User: Which surface does this nanobody cover on its target, a CRM domain-containing protein from Verrucomicrobiota?
Target: MTLSGKDRGKIKSVLKTRKVDLKLGKKGLSSNFLDEAKKVISVDKMIKVSLDADKRKRKEQTQAFAQTLGLSHISTVGRTASFCQVDEF
Starting nanobody: QVQLQESGGGLVQAGGSLRLSCVASGRTDGLKNMVWFRQAPGKERKFVAAIKNEETSYAESVKGRFTISRDNAKNTVHLQMNSLKPEDTAVYYCHSFNVRTLEEYWGKGTQVTVSS

A model of the two together, with the target as the first chain:
Amino acid sequence: MTLSGKDRGKIKSVLKTRKVDLKLGKKGLSSNFLDEAKKVISVDKMIKVSLDADKRKRKEQTQAFAQTLGLSHISTVGRTASFCQVDEF
Amino acid sequence: QVQLQESGGGLVQAGGSLRLSCVASGRTDGLKNMVWFRQAPGKERKFVAAIKNEETSYAESVKGRFTISRDNAKNTVHLQMNSLKPEDTAVYYCHSFNVRTLEEYWGKGTQVTVSS
Repeated sequence: MTLSGKDRGKIKSVLKTRKVDLKLGKKGLSSNFLDEAKKVISVDKMIKVSLDADKRKRKEQTQAFAQTLGLSHISTVGRTASFCQVDEF
Repeated sequence: QVQLQESGGGLVQAGGSLRLSCVASGRTDGLKNMVWFRQAPGKERKFVAAIKNEETSYAESVKGRFTISRDNAKNTVHLQMNSLKPEDTAVYYCHSFNVRTLEEYWGKGTQVTVSS
């Protein structure tokens, strides 16, 4: 099902005020970290993650996280990236 | 409902290459993402590489040395591992997660051992 522009705006608005759920640490995308992320997604269908300080690393982490969990990347503000469970964003 | 099977592991000298394969079978029509993880002795499984459609991503430690690809044989994903180092020694697992059903699929793993 294709999301409308109104639906996309609503998702962004909800995520804008959401607190960070998880912080990606020095261990990176470990199975333990991803298991915690799956728990958040199973309840809320969305997740906000704090990433590395390095901009290049953040882009790579964002893509790897989304691809591994089958999530859509919604936005990145500073070190924080937001994702949700939708087919296409 | 989905079965993942890895192959291609083995013993190789540092600087060498290996090509891993992961074949998915069963109800694969919903599988869009395929991921390689690895687990070194005494450590948890860690992300190596992912492919979704034609987009790829890699762990920092393998970028430039490893290439994930999907070949013409559908439901098969490869991991080409070049310039192998002893620290790449691990059991390599193929993984897919269906975010809609929350179903997780793991292969049994294939051992890669890189000797110095």

Expert: It covers two helical stretches and their neighboring loops, using its framework and all three CDR loops. The structures and binding outcomes here are all computed, not measured. Numbering is sequential along each chain, and each mutant is made from the template, the best design so far.

User: Binder N33 in CDR1 hydrogen-bonds to the backbone of target Q67 and T68, and L102 in CDR3 rests on target S42. Does N33R/L102H change the binder's hold?

Expert: Yes, it is predicted to loosen. Histidine still meets target S42. Arginine lies against target Q67 and G70 but keeps only the Q67 backbone bond. Losing the other may matter, though the two mutations are not separated.

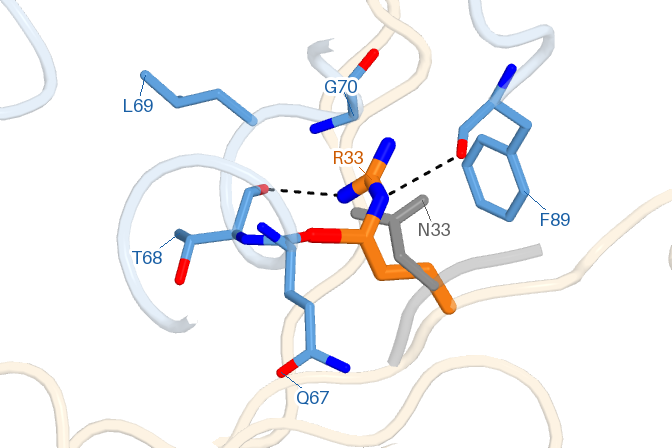
N33R near target Q67, T68 and G70, with the old side chain gray, the new one orange and target residues blue. These views use one predicted model apiece and draw its polar contacts as dashes; a bond that most other predictions lack is treated as absent in the text.

User: Binder T56 in CDR2 bonds through its backbone to target Q63, and V99 in CDR3 touches target G70 and Q85. How does affinity change with T56I/V99P?

Expert: Predicted affinity rises, and this becomes the template. Isoleucine keeps the backbone bond, while proline adds target L69 and L71 to valine's contacts. Binder H95 gains a hydrogen bond to target K38, and binder S57 stops packing against target Q63. Proline may brace CDR3 against this nonpolar patch, but neither mutation is tested alone.

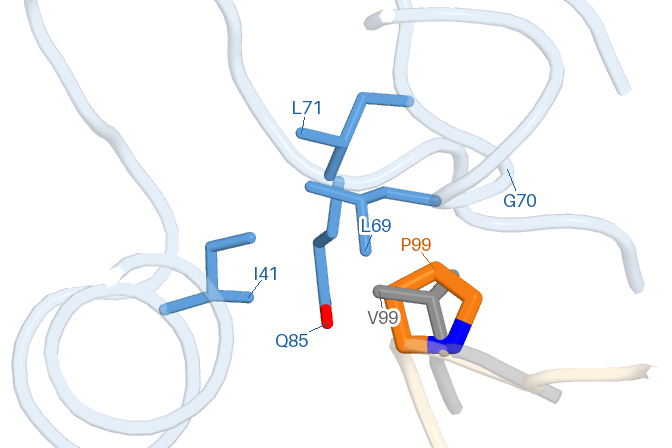
V99P beside target L69, G70, L71 and Q85.

User: Binder I56 has that backbone bond, and R100 in CDR3 only grazes target Q85, D87 and E88. What does I56T/R100S do to binding?

Expert: Predicted binding becomes much weaker, and no reliable complex emerges. Serine may forfeit an attraction to the acidic target loop, although such faint contacts hardly explain so large a loss.

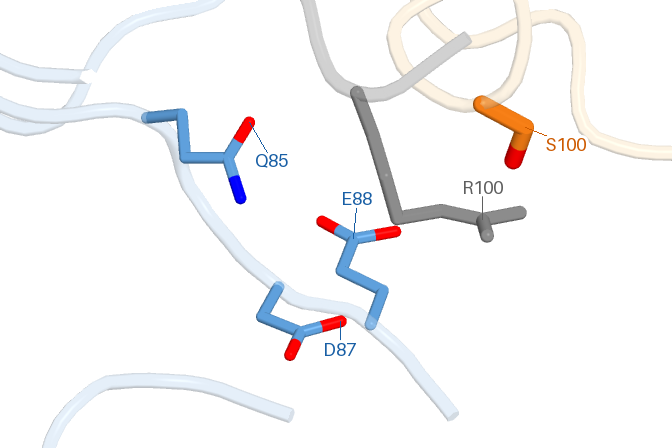
R100S laid onto the template's pose, near target Q85, D87 and E88.

User: In CDR3, H95 hydrogen-bonds to target K38, and F97 lies against target K38 and L69. Is the binder improved by H95I/F97Y?

Expert: It appears not; predicted binding worsens sharply, leaving the binder's placement uncertain. Isoleucine cannot make histidine's hydrogen bond, and tyrosine brings a hydroxyl to a largely nonpolar contact. Either could be responsible.

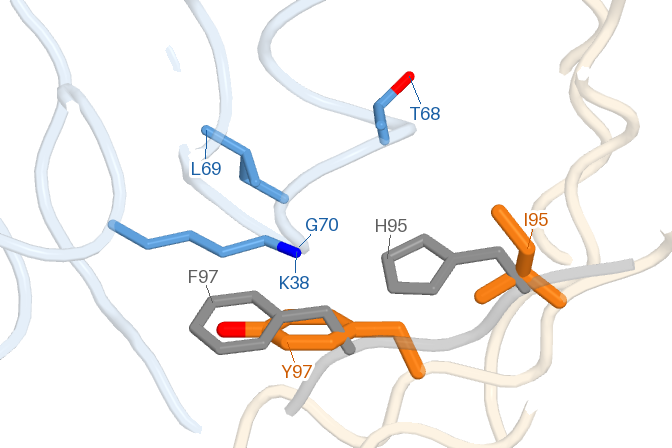
H95I and F97Y near target K38, T68 and L69.

User: Binder V35 in CDR1 touches target T68, and binder I56 bonds through its backbone to target Q63. Briefly, what is the expected effect of V35Y/I56S?

Expert: It is expected to diminish binding greatly. There is no dependable pose to inspect. Tyrosine may be too large for valine's space, though serine could also contribute.

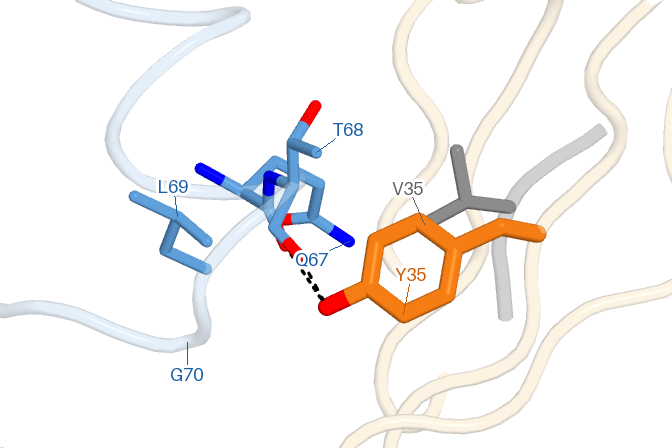
V35Y near target Q67, T68 and L69.

User: The backbone of E55 in CDR2 bonds to target Q67, and binder F97 meets target K38 and L69. With E55I/F97W, does the binder hold on differently?

Expert: Not really; the prediction is about the same, so the template stays. Tryptophan keeps phenylalanine's partners, and isoleucine keeps the backbone bond while touching target Q63 and Q67. Binder S57 gains a bond to target Q63, but binder K52 and E104 lose packing against target Q67 and K38, respectively. Gains and losses may cancel.

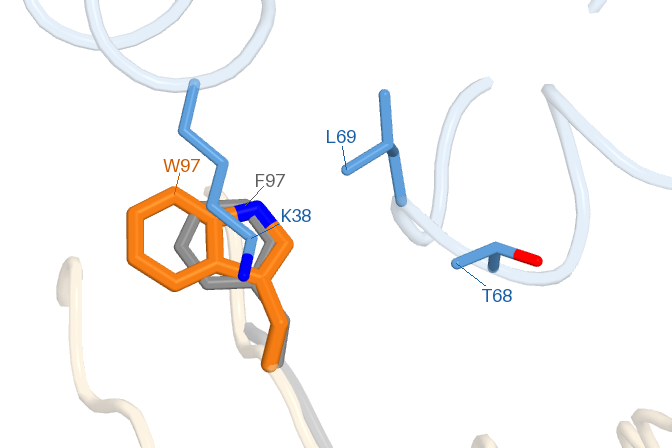
F97W beside target K38, T68 and L69.

User: Binder N33 bonds to the target backbone at Q67 and T68, while binder F97 contacts target K38 and L69. Describe the affinity change with N33R/F97Y.

Expert: Predicted affinity falls. Tyrosine keeps the ring's contacts, while arginine touches target G70 and again loses the T68 bond. Binder H95 releases target K38, and binder P99 leaves target L69 and L71. New contacts, including a salt bridge from binder K52 to target E88, apparently do not compensate.

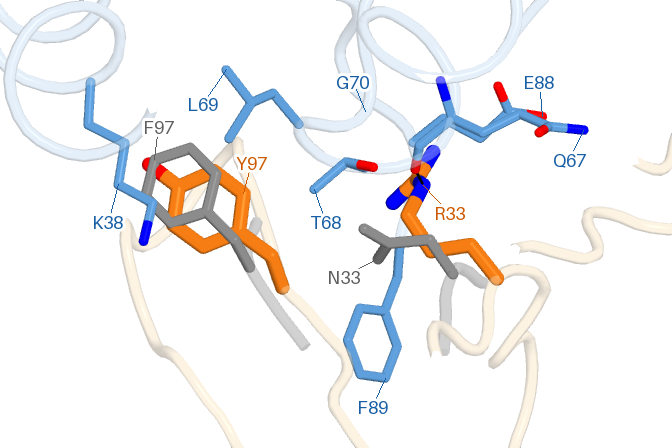
N33R and F97Y among target K38, Q67, T68, L69 and G70.

User: What follows from N33Y alone, replacing the asparagine that makes those backbone bonds?

Expert: Modelled binding becomes far weaker, with no convincing docked arrangement. Together with the arginine mutants, this suggests that a small amide suits this stretch of target backbone better than a bulky side chain.

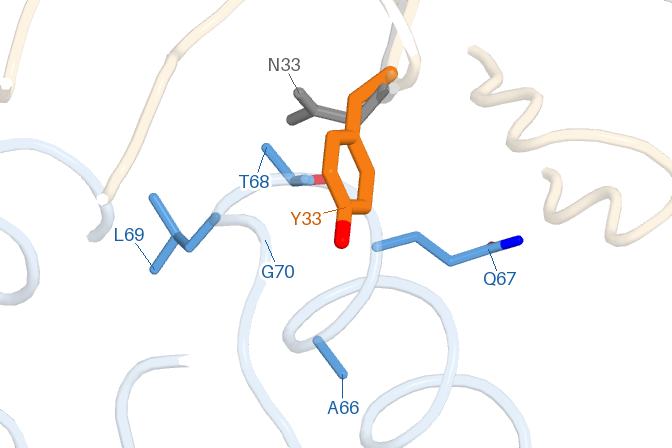
N33Y near target Q67, T68 and G70.

User: Binder K52 in CDR2 leans on target Q67. Is K52M an improvement?

Expert: It appears so in the prediction, and this mutant becomes the template. Methionine keeps the contact with target Q67 and adds G70. It is flexible like lysine but uncharged, so it probably costs less to tuck away from water.

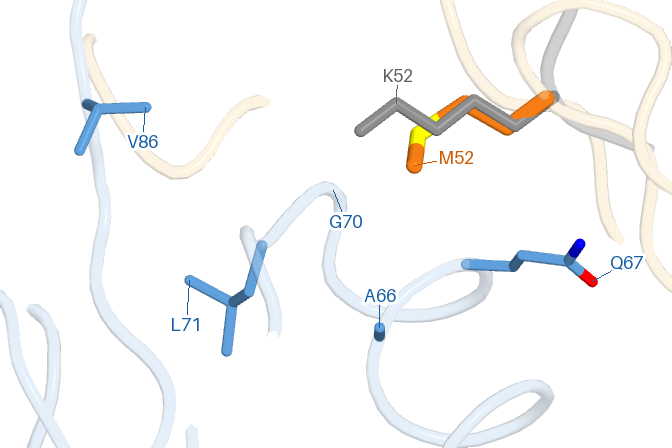
K52M beside target Q67, G70 and L71.

User: K32 in CDR1 has no consistent target contact, and A50 in CDR2 just brushes target Q67 and T68. What should I expect from K32M/A50L?

Expert: Expect much poorer binding, with the binder no longer placed reliably. Leucine may crowd the target helix where alanine fits, but its effect cannot be separated from methionine's.

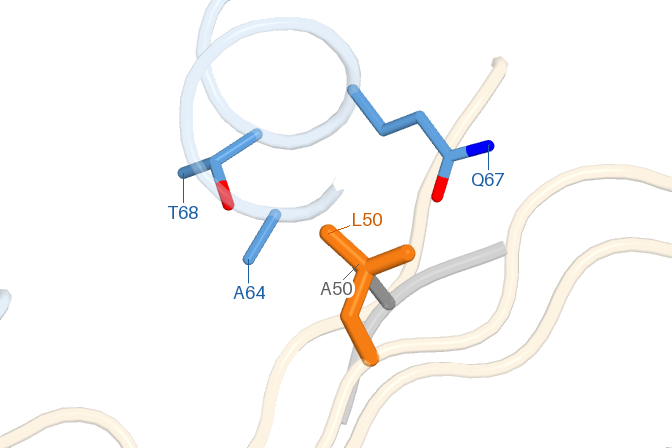
A50L near target A64, Q67 and T68.

User: G30 in CDR1 also lacks a lasting target contact. Does swapping in G30I alter the hold?

Expert: Not really; predicted binding is much as before, and the template stays. Isoleucine finds no steady partner either, which may explain it. A salt bridge between binder R100 and target D87 disappears without evident cost.

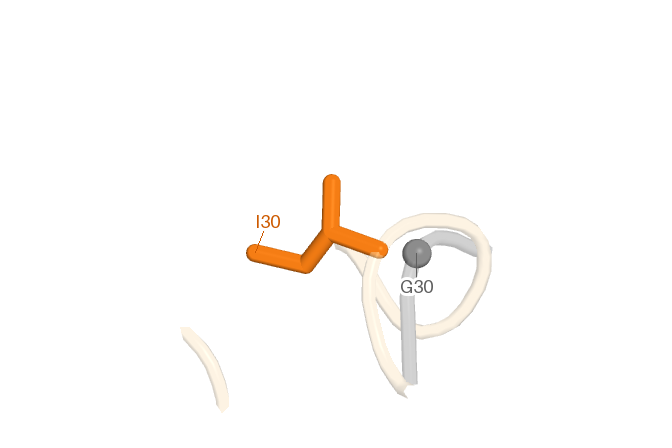
G30I, with no target residue close enough to draw.

User: S57 in CDR2 hydrogen-bonds to target Q63 and Q67 and touches target A64. How does affinity respond to S57Q?

Expert: Predicted affinity drops. Glutamine rests against target Q63 and A64, and its backbone still bonds to target Q67, but the side-chain hydrogen bonds are gone. Serine's short reach probably places its hydroxyl where the longer amide cannot sit.

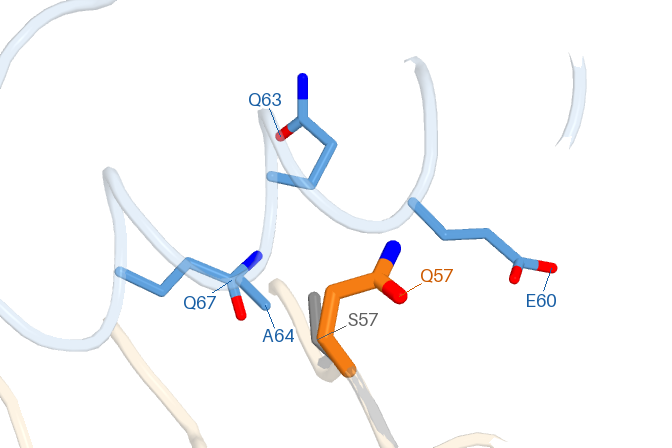
S57Q beside target Q63, A64 and Q67.

User: Binder P99 nestles against target L69, G70, L71 and Q85. What consequence does P99R have?

Expert: Computed binding becomes far weaker, and no trustworthy pose remains. A long, charged side chain probably suits this compact, largely nonpolar site poorly, and CDR3 also loses proline's rigidity.

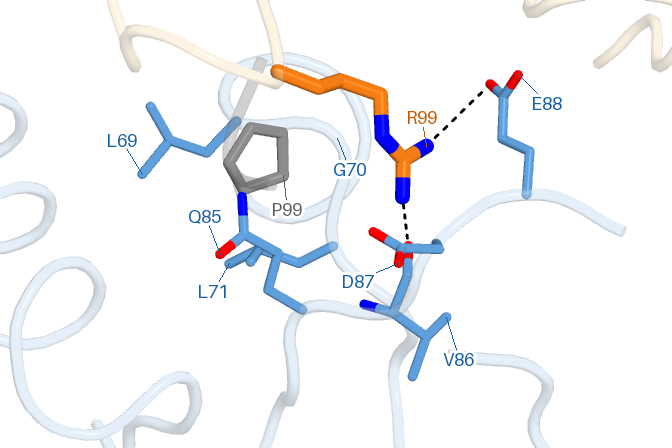
P99R near target L69, G70, L71 and Q85.

User: E104 in CDR3 packs and forms a salt bridge with target K38, close to the like-charged target D35. Does E104Y improve the binder?

Expert: It appears not; predicted binding worsens. The binder adopts a different pose, with tyrosine against target K38, T68 and L69 and bonded to the L69 backbone. Losing the salt bridge seems to outweigh these contacts and any relief from repulsion.

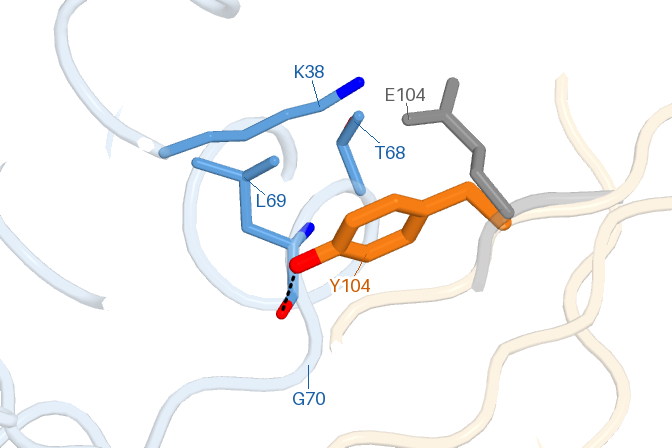
E104Y near target K38, T68 and L69, with the old binder laid onto the new pose.

User: Binder I56 bonds through its backbone to target Q63, and binder E104 pairs with target K38 near D35. In short, what is expected of I56T/E104D?

Expert: It is expected to enhance binding, and it becomes the template. Both positions keep their partners, so the contacts do not explain the gain. The shorter aspartate might hold the salt bridge with less flexibility, or threonine might suit CDR2 better.

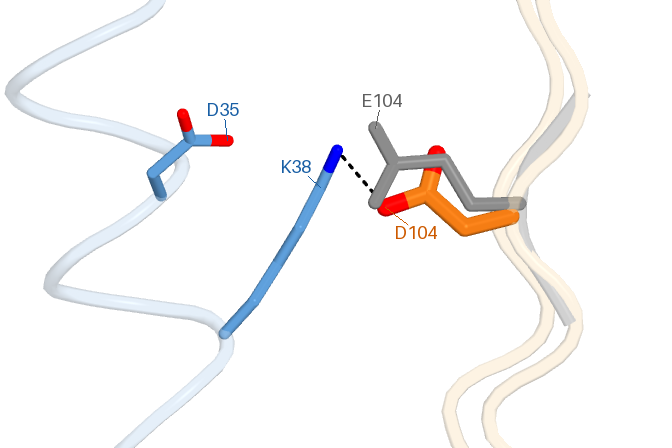
E104D beside target D35 and K38.

User: Binder S57 now touches target A64 and bonds to target Q67, while binder P99 meets target L69, G70, L71 and Q85. Does S57R/P99V change the grip?

Expert: Yes, it is predicted to slip badly, with no well-defined complex. Arginine may overfill serine's site, and valine may give up proline's wider contact. Their shares of the loss are unknown.

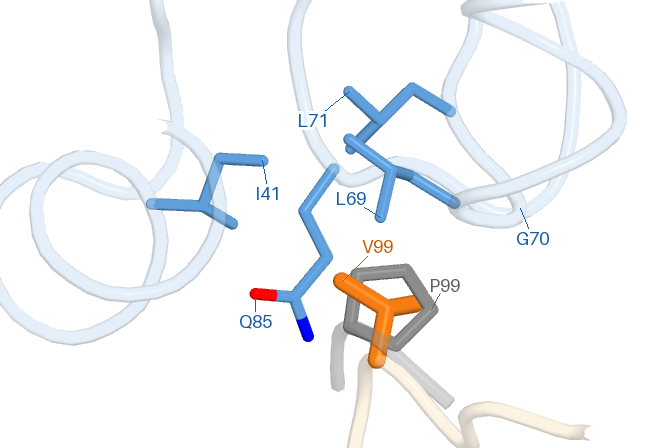
P99V near target L69, G70, L71 and Q85.

User: Which design is best overall?

Expert: The one carrying K52M/V99P/E104D, with binder position 56 back to threonine. It is predicted to bind far better than the start, with a confidently modelled interface.
Final nanobody: QVQLQESGGGLVQAGGSLRLSCVASGRTDGLKNMVWFRQAPGKERKFVAAIMNEETSYAESVKGRFTISRDNAKNTVHLQMNSLKPEDTAVYYCHSFNPRTLEDYWGKGTQVTVSS

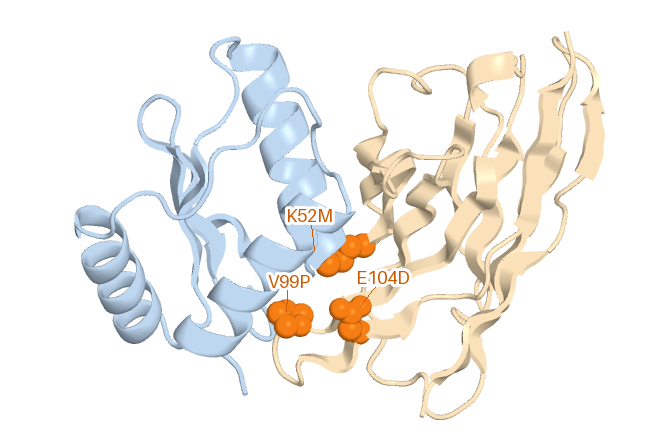
The final complex, with the target pale blue, the binder pale orange and side chains that differ from the start as orange spheres.

User: What does this target want from a binder?

Expert: The predictions favor a close fit around target Q63 to L71. That means small polar side chains for hydrogen bonding at binder N33 and S57, an uncharged, flexible methionine at 52, and a compact proline at 99, although proline's gain comes in a double mutant. At target K38, they favor an acid at binder 104, a hydrogen-bonding H95 and an aromatic ring at 97, where phenylalanine is retained and tryptophan seems tolerated.

The binder's framework also contributes, with F37 and F47 against target L34 and L29, and binder E44 and R45 bonding along target S30 to N32, but no mutant tests these.

The predictions argue against bulky replacements at binder 33 and 57, arginine at 99, and trading the acid at 104 for tyrosine. Enlarging binder V35 or A50, or replacing H95 or R100, also looks risky, though that evidence comes only from paired mutations.